# Designing a nanobody against a DUF7660 protein

The target is a DUF7660 domain-containing protein from Ornithobacterium rhinotracheale, possibly just one domain of it. Its site combines helical surface with the loop that ends the chain.

Target sequence: MKTDNIYEFAKKVTSKQDFIQFLTFLIDDYKNKNDWVNDTIDLFLDGMMGYIQDSLTDEISWKNLTEIFLAAKVYE

Starting nanobody: QVQLVESGGGSVQAGGSLRLSCVASGDTSSIKTVGWFRQAPGKEREGVAALLVAVELTYYADSVKGRFTVSLDNAKNTVYLQMNSLKPEDTALYYCAASLRARPRIDNPEEYAYWGQGTQVTVSA

The site comprises the target's helical Tyr7, Tyr51, Asp54, Ser55, Glu67, Leu70, Ala71, Lys73 and Val74, plus loop residues Tyr75 and Glu76. Numbering runs sequentially along each chain, without an antibody scheme. All structures and outcomes here are computed, and none has been checked by experiment. Substitutions are always in the binder, and each candidate is built from and compared with the best design so far.

## CDR2 and CDR3 in the starting pose

Q: Binder Leu52 in CDR2 packs against target Ala71 and Val74. Binder Ala102 in CDR3 touches target Val74 and Glu76, hydrogen bonding to the latter through its backbone. What does Leu52Pro + Ala102Val do?

A: The pair is predicted to be deleterious, and no reliable pose emerges. Proline may distort CDR2, or valine may crowd the target's tail.

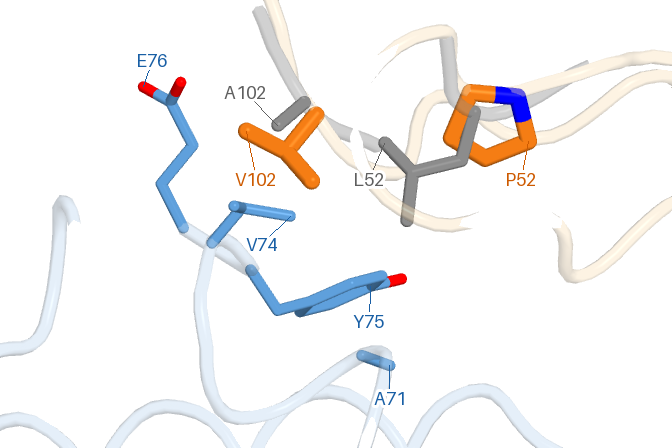
Ala102Val and Leu52Pro overlaid on the earlier pose near target Ala71, Val74, Tyr75 and Glu76, with old side chains gray, new ones orange and target residues blue. The close-ups each come from a single predicted structure, whose polar contacts are dashed; the text counts only contacts that most of the models share.

Q: Beside Leu52, binder Leu57 rests on target Glu67, Leu70 and Ala71. How does Leu52Thr + Leu57Asp fare?

A: It is expected to hurt. The model cannot place the binder confidently, perhaps because two leucines are lost and a negative charge arrives near target Glu67.

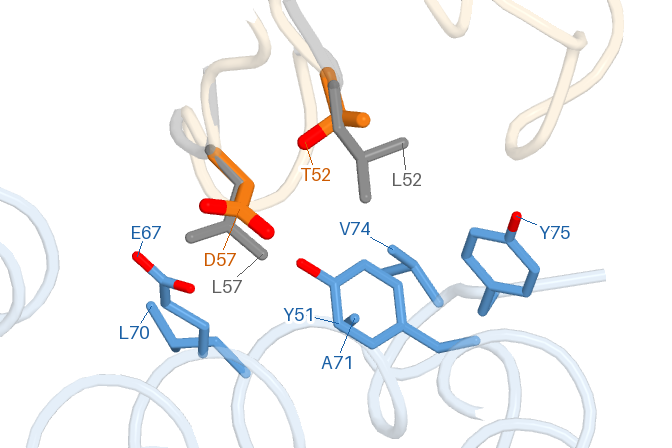
Leu57Asp and Leu52Thr overlaid on the earlier pose near target Glu67, Leu70 and Ala71.

Q: Binder Val55 sits against target Tyr7, Leu70 and Val74. What follows from Val55Ser alone?

A: This substitution is predicted to be deleterious, leaving the pose uncertain. A small polar serine probably covers this hydrophobic patch less well than valine.

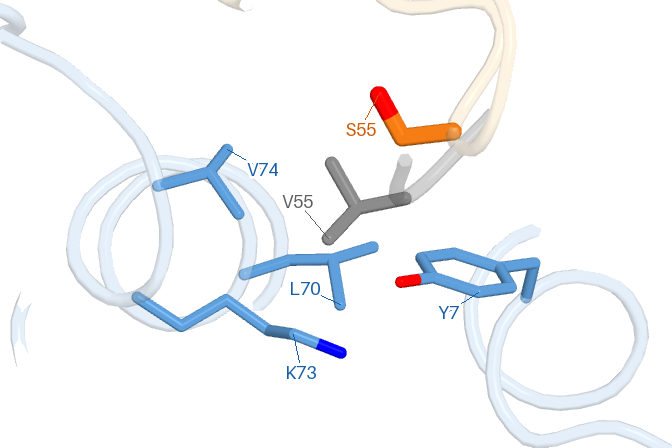
Val55Ser with target Tyr7, Leu70 and Val74.

Q: Binder Leu100 grazes target Glu76, while binder Arg103 forms a salt bridge with target Asp54 and lies against Tyr75. What about Leu100Phe + Arg103Phe?

A: The two are expected to hurt, and no dependable complex results. Losing the salt bridge or fitting two rings into CDR3 could be responsible.

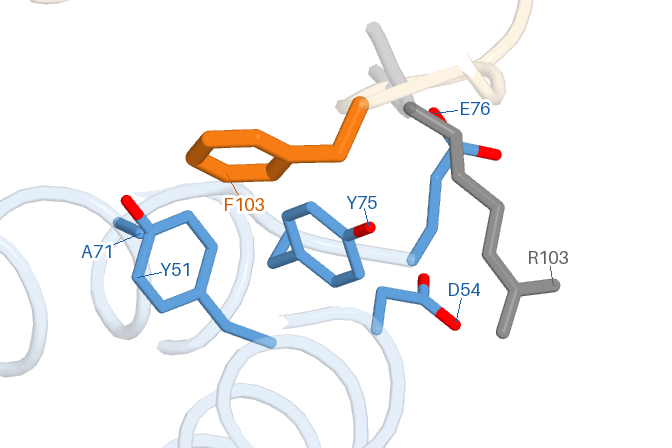
Arg103Phe overlaid on the earlier pose near target Asp54, Tyr75 and Glu76.

Q: Leu52Asn + Leu100Val changes the leucine on target Ala71 and Val74 and the one skimming Glu76. What is the effect?

A: A deleterious one is predicted, again without a trustworthy pose. Asparagine may suit the nonpolar contact poorly, though its effect cannot be separated from valine's. The starting design remains the best so far.

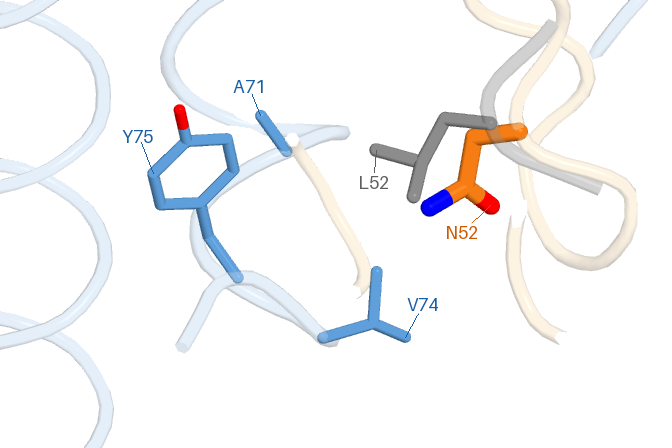
Leu52Asn overlaid on the earlier pose near target Ala71, Val74 and Tyr75.

Q: Binder Leu57 touches target Glu67, Leu70 and Ala71, and binder Pro104 leans on target Tyr75. How does Leu57Asn + Pro104Leu compare?

A: It is predicted to be beneficial and becomes the best design so far. The pose shifts: Asn57 packs against and hydrogen bonds to target Tyr51, and the Leu104 backbone bonds to target Tyr75. Binder Lys32 gains a salt bridge with target Asp35, while binder Val55 leaves target Tyr7 and Val74. The new hydrogen bonds may explain the gain, since asparagine offers an amide and leucine, unlike proline, a backbone NH. Neither substitution earns the credit alone.

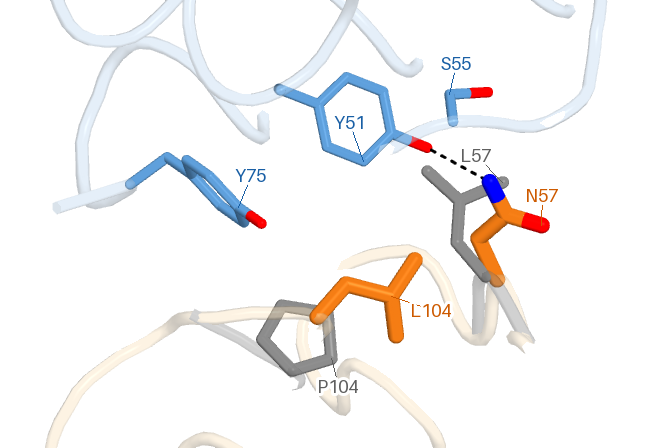
Leu57Asn and Pro104Leu with target Tyr51, Ser55 and Tyr75, the old binder overlaid on the new pose.

## Around target Tyr51 and Tyr75

Q: Binder Leu52 now touches target Tyr51 and Tyr75, and binder Asn57 bonds to that Tyr51. What comes of Leu52Ile + Asn57Phe?

A: This candidate is expected to hurt. In a shifted pose, Ile52 keeps only target Tyr75, while Phe57 spreads over target Tyr51, Glu67, Leu70 and Ala71. The wider packing apparently fails to offset the lost hydrogen bond and the lost salt bridge from binder Lys32.

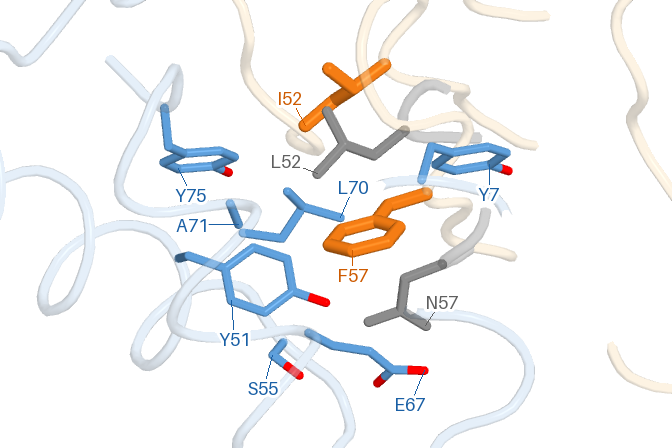
Asn57Phe and Leu52Ile with target Tyr51, Glu67, Leu70, Ala71 and Tyr75.

Q: Binder Ser99 has no lasting target contact, and binder Arg103 now only brushes target Tyr75 and Glu76. What does Ser99Leu + Arg103Leu change?

A: The pair is predicted to be neutral and is not kept. Leu99 makes no steady contact either, and Leu103 packs against target Tyr75. Binder Arg101 gains a hydrogen bond to the target Glu76 backbone, but binder Lys32 loses its salt bridge, so the changes may cancel.

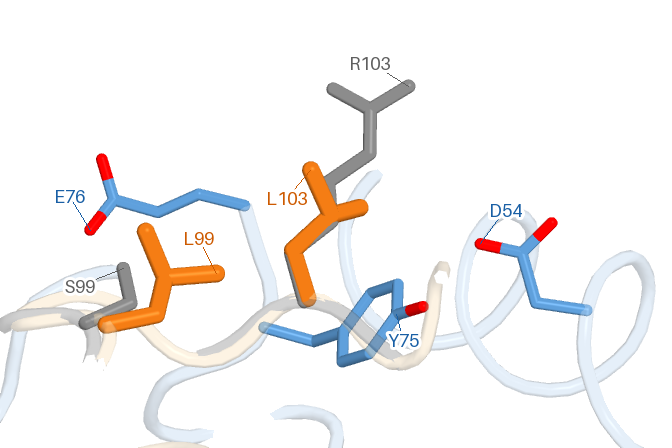
Arg103Leu and Ser99Leu with target Asp54, Tyr75 and Glu76.

Q: Binder Asn57 bonds to target Tyr51. Binder Ala102 touches target Val74 and Tyr75 and pairs backbone to backbone with Glu76. How does Asn57Glu + Ala102Asp do?

A: It is expected to hurt badly, and the binder finds no convincing placement. Two new carboxylates near target Glu67 and Glu76 would plausibly be repelled.

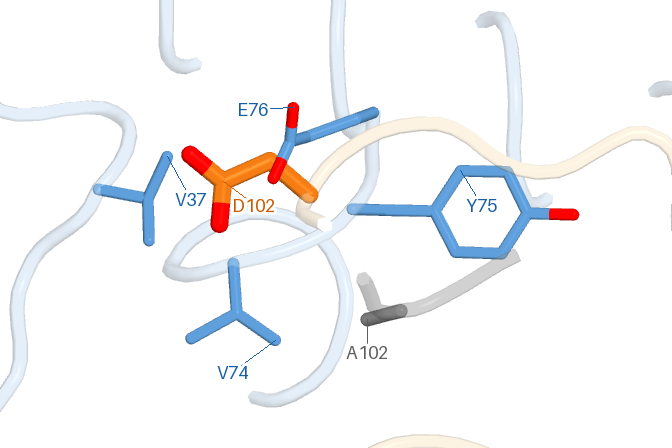
Ala102Asp overlaid on the earlier pose near target Val74, Tyr75 and Glu76.

Q: Binder Val55 currently contacts target Tyr51, Glu67 and Leu70, and binder Tyr59 hardly reaches target Asp54. What happens with Val55Lys + Tyr59Trp?

A: A strongly deleterious effect is predicted, with no reliable pose. Although lysine could pair with target Glu67, position 55 seems to need a nonpolar group, as the serine result suggests. The bulky tryptophan may also contribute.

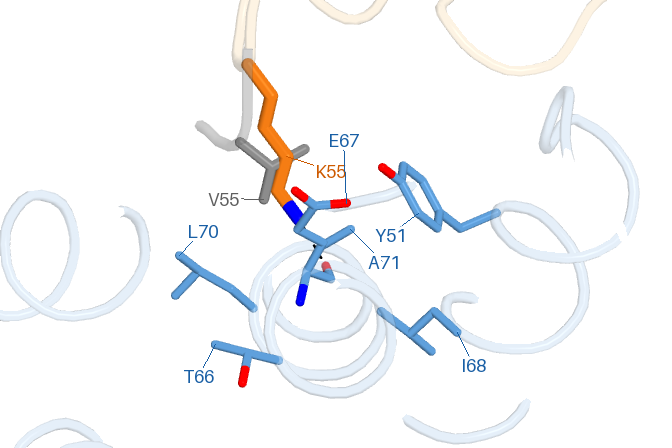
Val55Lys with target Tyr51, Glu67, Leu70 and Ala71.

Q: Binder Tyr59 skims target Asp54, and the backbone of binder Leu104 bonds to target Tyr75. What about Tyr59Pro + Leu104Phe?

A: Together they are expected to hurt. Pro59 just reaches target Leu56, while Phe104 keeps the backbone bond and packs against target Tyr51, Asp54 and Tyr75. Binder Ala102 loses target Tyr75. These contacts do not clearly explain the decline, though proline may strain the strand leaving CDR2.

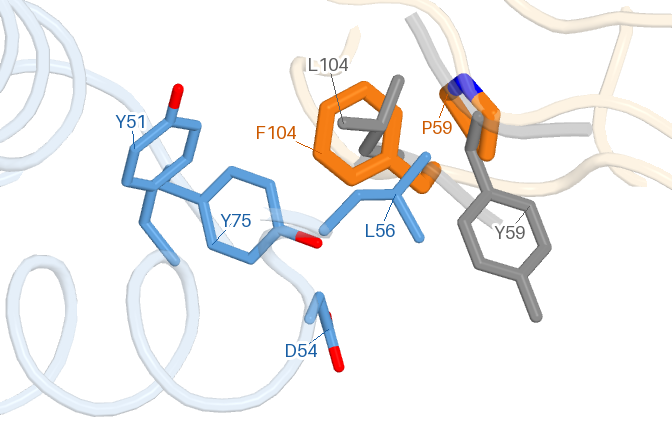
Leu104Phe and Tyr59Pro with target Tyr51, Asp54, Leu56 and Tyr75.

Q: Binder Leu52 contacts target Tyr51 and Tyr75, and binder Arg103 lightly touches target Tyr75 and Glu76. What is the result of Leu52Ala + Arg103Asp?

A: The combination is predicted to be highly deleterious and yields no credible pose. Alanine probably leaves a gap beside the tyrosines, and aspartate brings negative charge toward target Asp54 and Glu76.

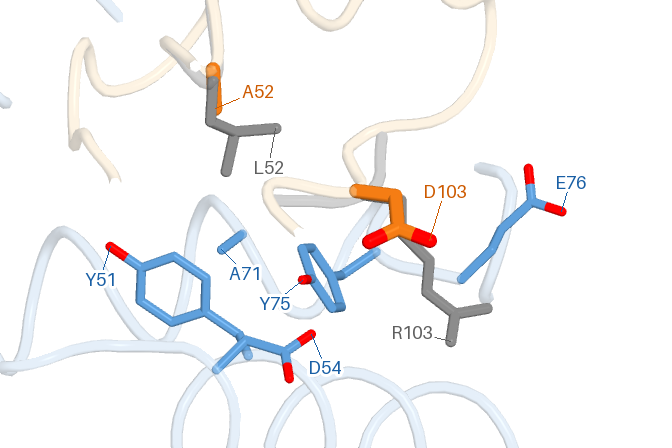
Leu52Ala and Arg103Asp overlaid on the earlier pose near target Tyr51, Asp54, Tyr75 and Glu76.

Q: Binder Glu56 forms a salt bridge with target Lys11, and binder Ser99 has no steady partner. How does Glu56Gly + Ser99Leu fare?

A: It is expected to help and is carried forward. Neither new residue holds a steady target contact, but the pose shifts. Binder Val55 regains target Tyr7 and Val74, and binder Asn57 bonds to the target Glu67 backbone, while binder Lys32 loses its salt bridge and Leu52 leaves target Tyr51. Glycine's flexibility may let CDR2 settle onto the hydrophobic patch, although Leu99 could matter too.

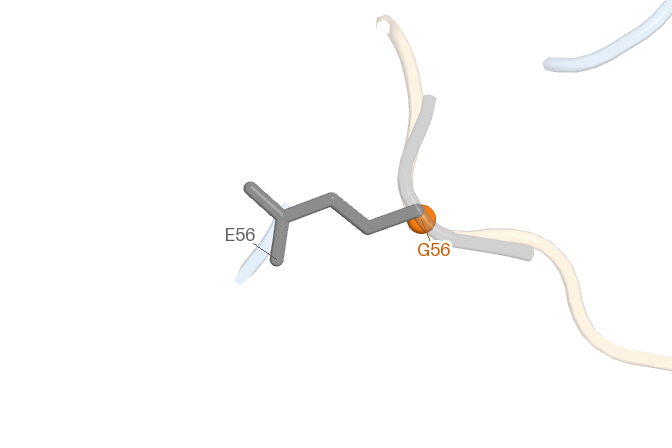
Glu56Gly, with the old binder overlaid on the new pose and no target residue close enough to draw.

## The hydrophobic patch and the acidic edge

Q: Binder Tyr59 still grazes target Asp54. Binder Arg103 now packs against target Tyr75 and bonds to the Glu76 backbone. What does Tyr59His + Arg103Pro do?

A: The prediction is strongly deleterious. His59 touches target Leu56, and Pro103 makes only faint contact with target Asp54 and Tyr75. Binder Ala102 gains target Tyr75 but loses Val74 and its backbone pairing with Glu76, suggesting that proline reshapes CDR3. Histidine's share is unknown.

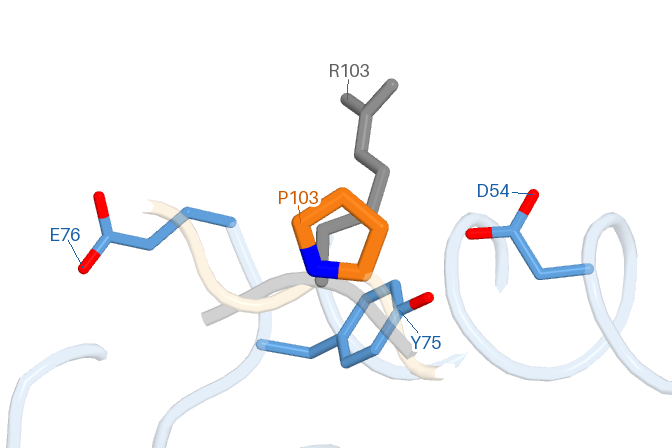
Arg103Pro with target Asp54, Tyr75 and Glu76.

Q: Binder Leu52 rests on target Tyr75, and binder Val55 on target Tyr7, Leu70 and Val74. How does Leu52Ile + Val55Ser compare?

A: It is expected to hurt considerably. Ile52 retains target Tyr75, while Ser55 keeps target Tyr7 and Leu70 but loses Val74. Poorer coverage of the patch would fit the earlier serine result, though isoleucine may add to the damage.

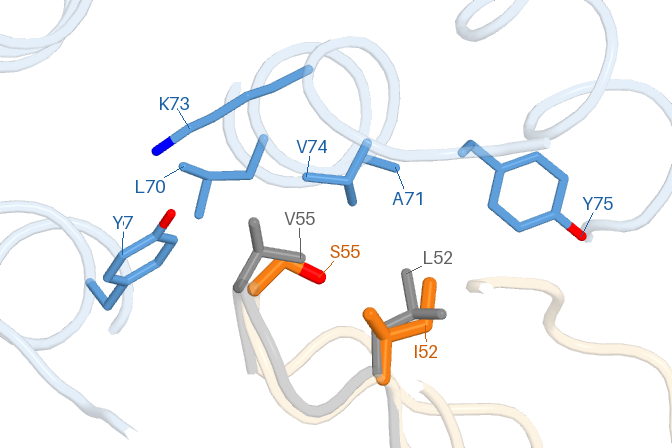
Val55Ser and Leu52Ile with target Tyr7, Leu70, Val74 and Tyr75.

Q: Binder Arg105 packs against target Asp54 and forms a salt bridge with it. What follows from Arg105Tyr?

A: The substitution is predicted to be deleterious. Tyr105 has no lasting target contact, and added packing from binder Leu52 and Leu104 onto target Tyr51 does not compensate. The lost charge pair is the likely cause.

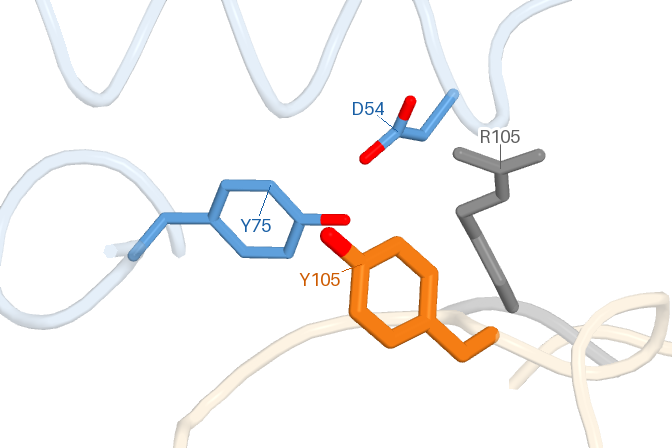
Arg105Tyr with target Asp54 and Tyr75.

Q: Binder Arg103 lies against target Tyr75 and bonds to the Glu76 backbone. What is the effect of Arg103Ile?

A: This substitution is predicted to be beneficial and is kept. Ile103 packs against target Glu76, as binder Arg101 now does too. Branched isoleucine may steady the loop, leaving Arg101 to pair with that glutamate. Hydrophobicity alone is a doubtful explanation, since the candidates with leucine or phenylalanine here, each alongside another change, brought no gain.

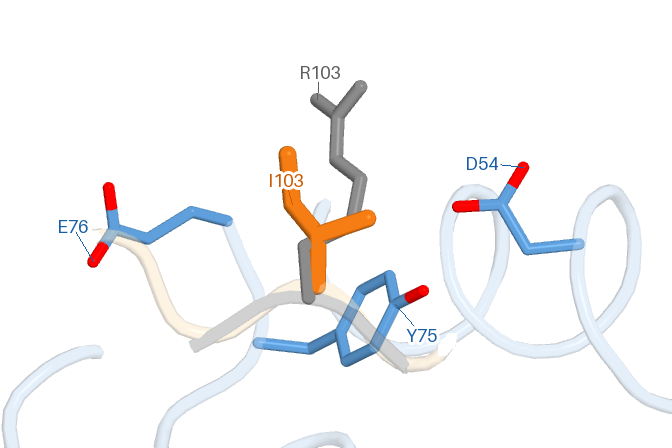
Arg103Ile with target Asp54, Tyr75 and Glu76.

## What the target wants

The best design overall carries Glu56Gly + Leu57Asn + Ser99Leu + Arg103Ile + Pro104Leu. Its interface is modelled confidently and is predicted to be far better than the starting one.

Final nanobody: QVQLVESGGGSVQAGGSLRLSCVASGDTSSIKTVGWFRQAPGKEREGVAALLVAVGNTYYADSVKGRFTVSLDNAKNTVYLQMNSLKPEDTALYYCAALLRAILRIDNPEEYAYWGQGTQVTVSA

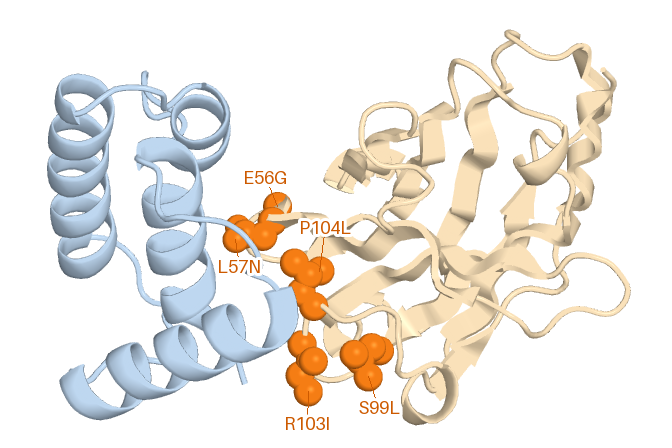
The final complex, with the target pale blue, the binder pale orange and side chains that differ from the start as orange spheres.

In CDR2, the predictions favor valine at 55 against target Tyr7, Leu70 and Val74, leucine at 52 against target Tyr75, and asparagine at 57 bonding to target Tyr51 and the Glu67 backbone. Glycine at 56 is favored together with leucine at 99, and tyrosine at 59 rests on target Ser55.

In CDR3, they favor arginines at 101 and 105, forming salt bridges with target Glu76 and Asp54 respectively. Between them, a small alanine at 102 pairs with the target Glu76 backbone, isoleucine at 103 packs against that residue, and leucine at 104 offers backbone bonds to target Ser55 and Tyr75.

The predictions argue against serine at 55 and against trading Arg105 for tyrosine. Less certainly, because the substitutions came in pairs, they disfavor replacing Leu52, lysine at 55, acidic side chains at 57, 102 or 103, and proline at 59 or 103.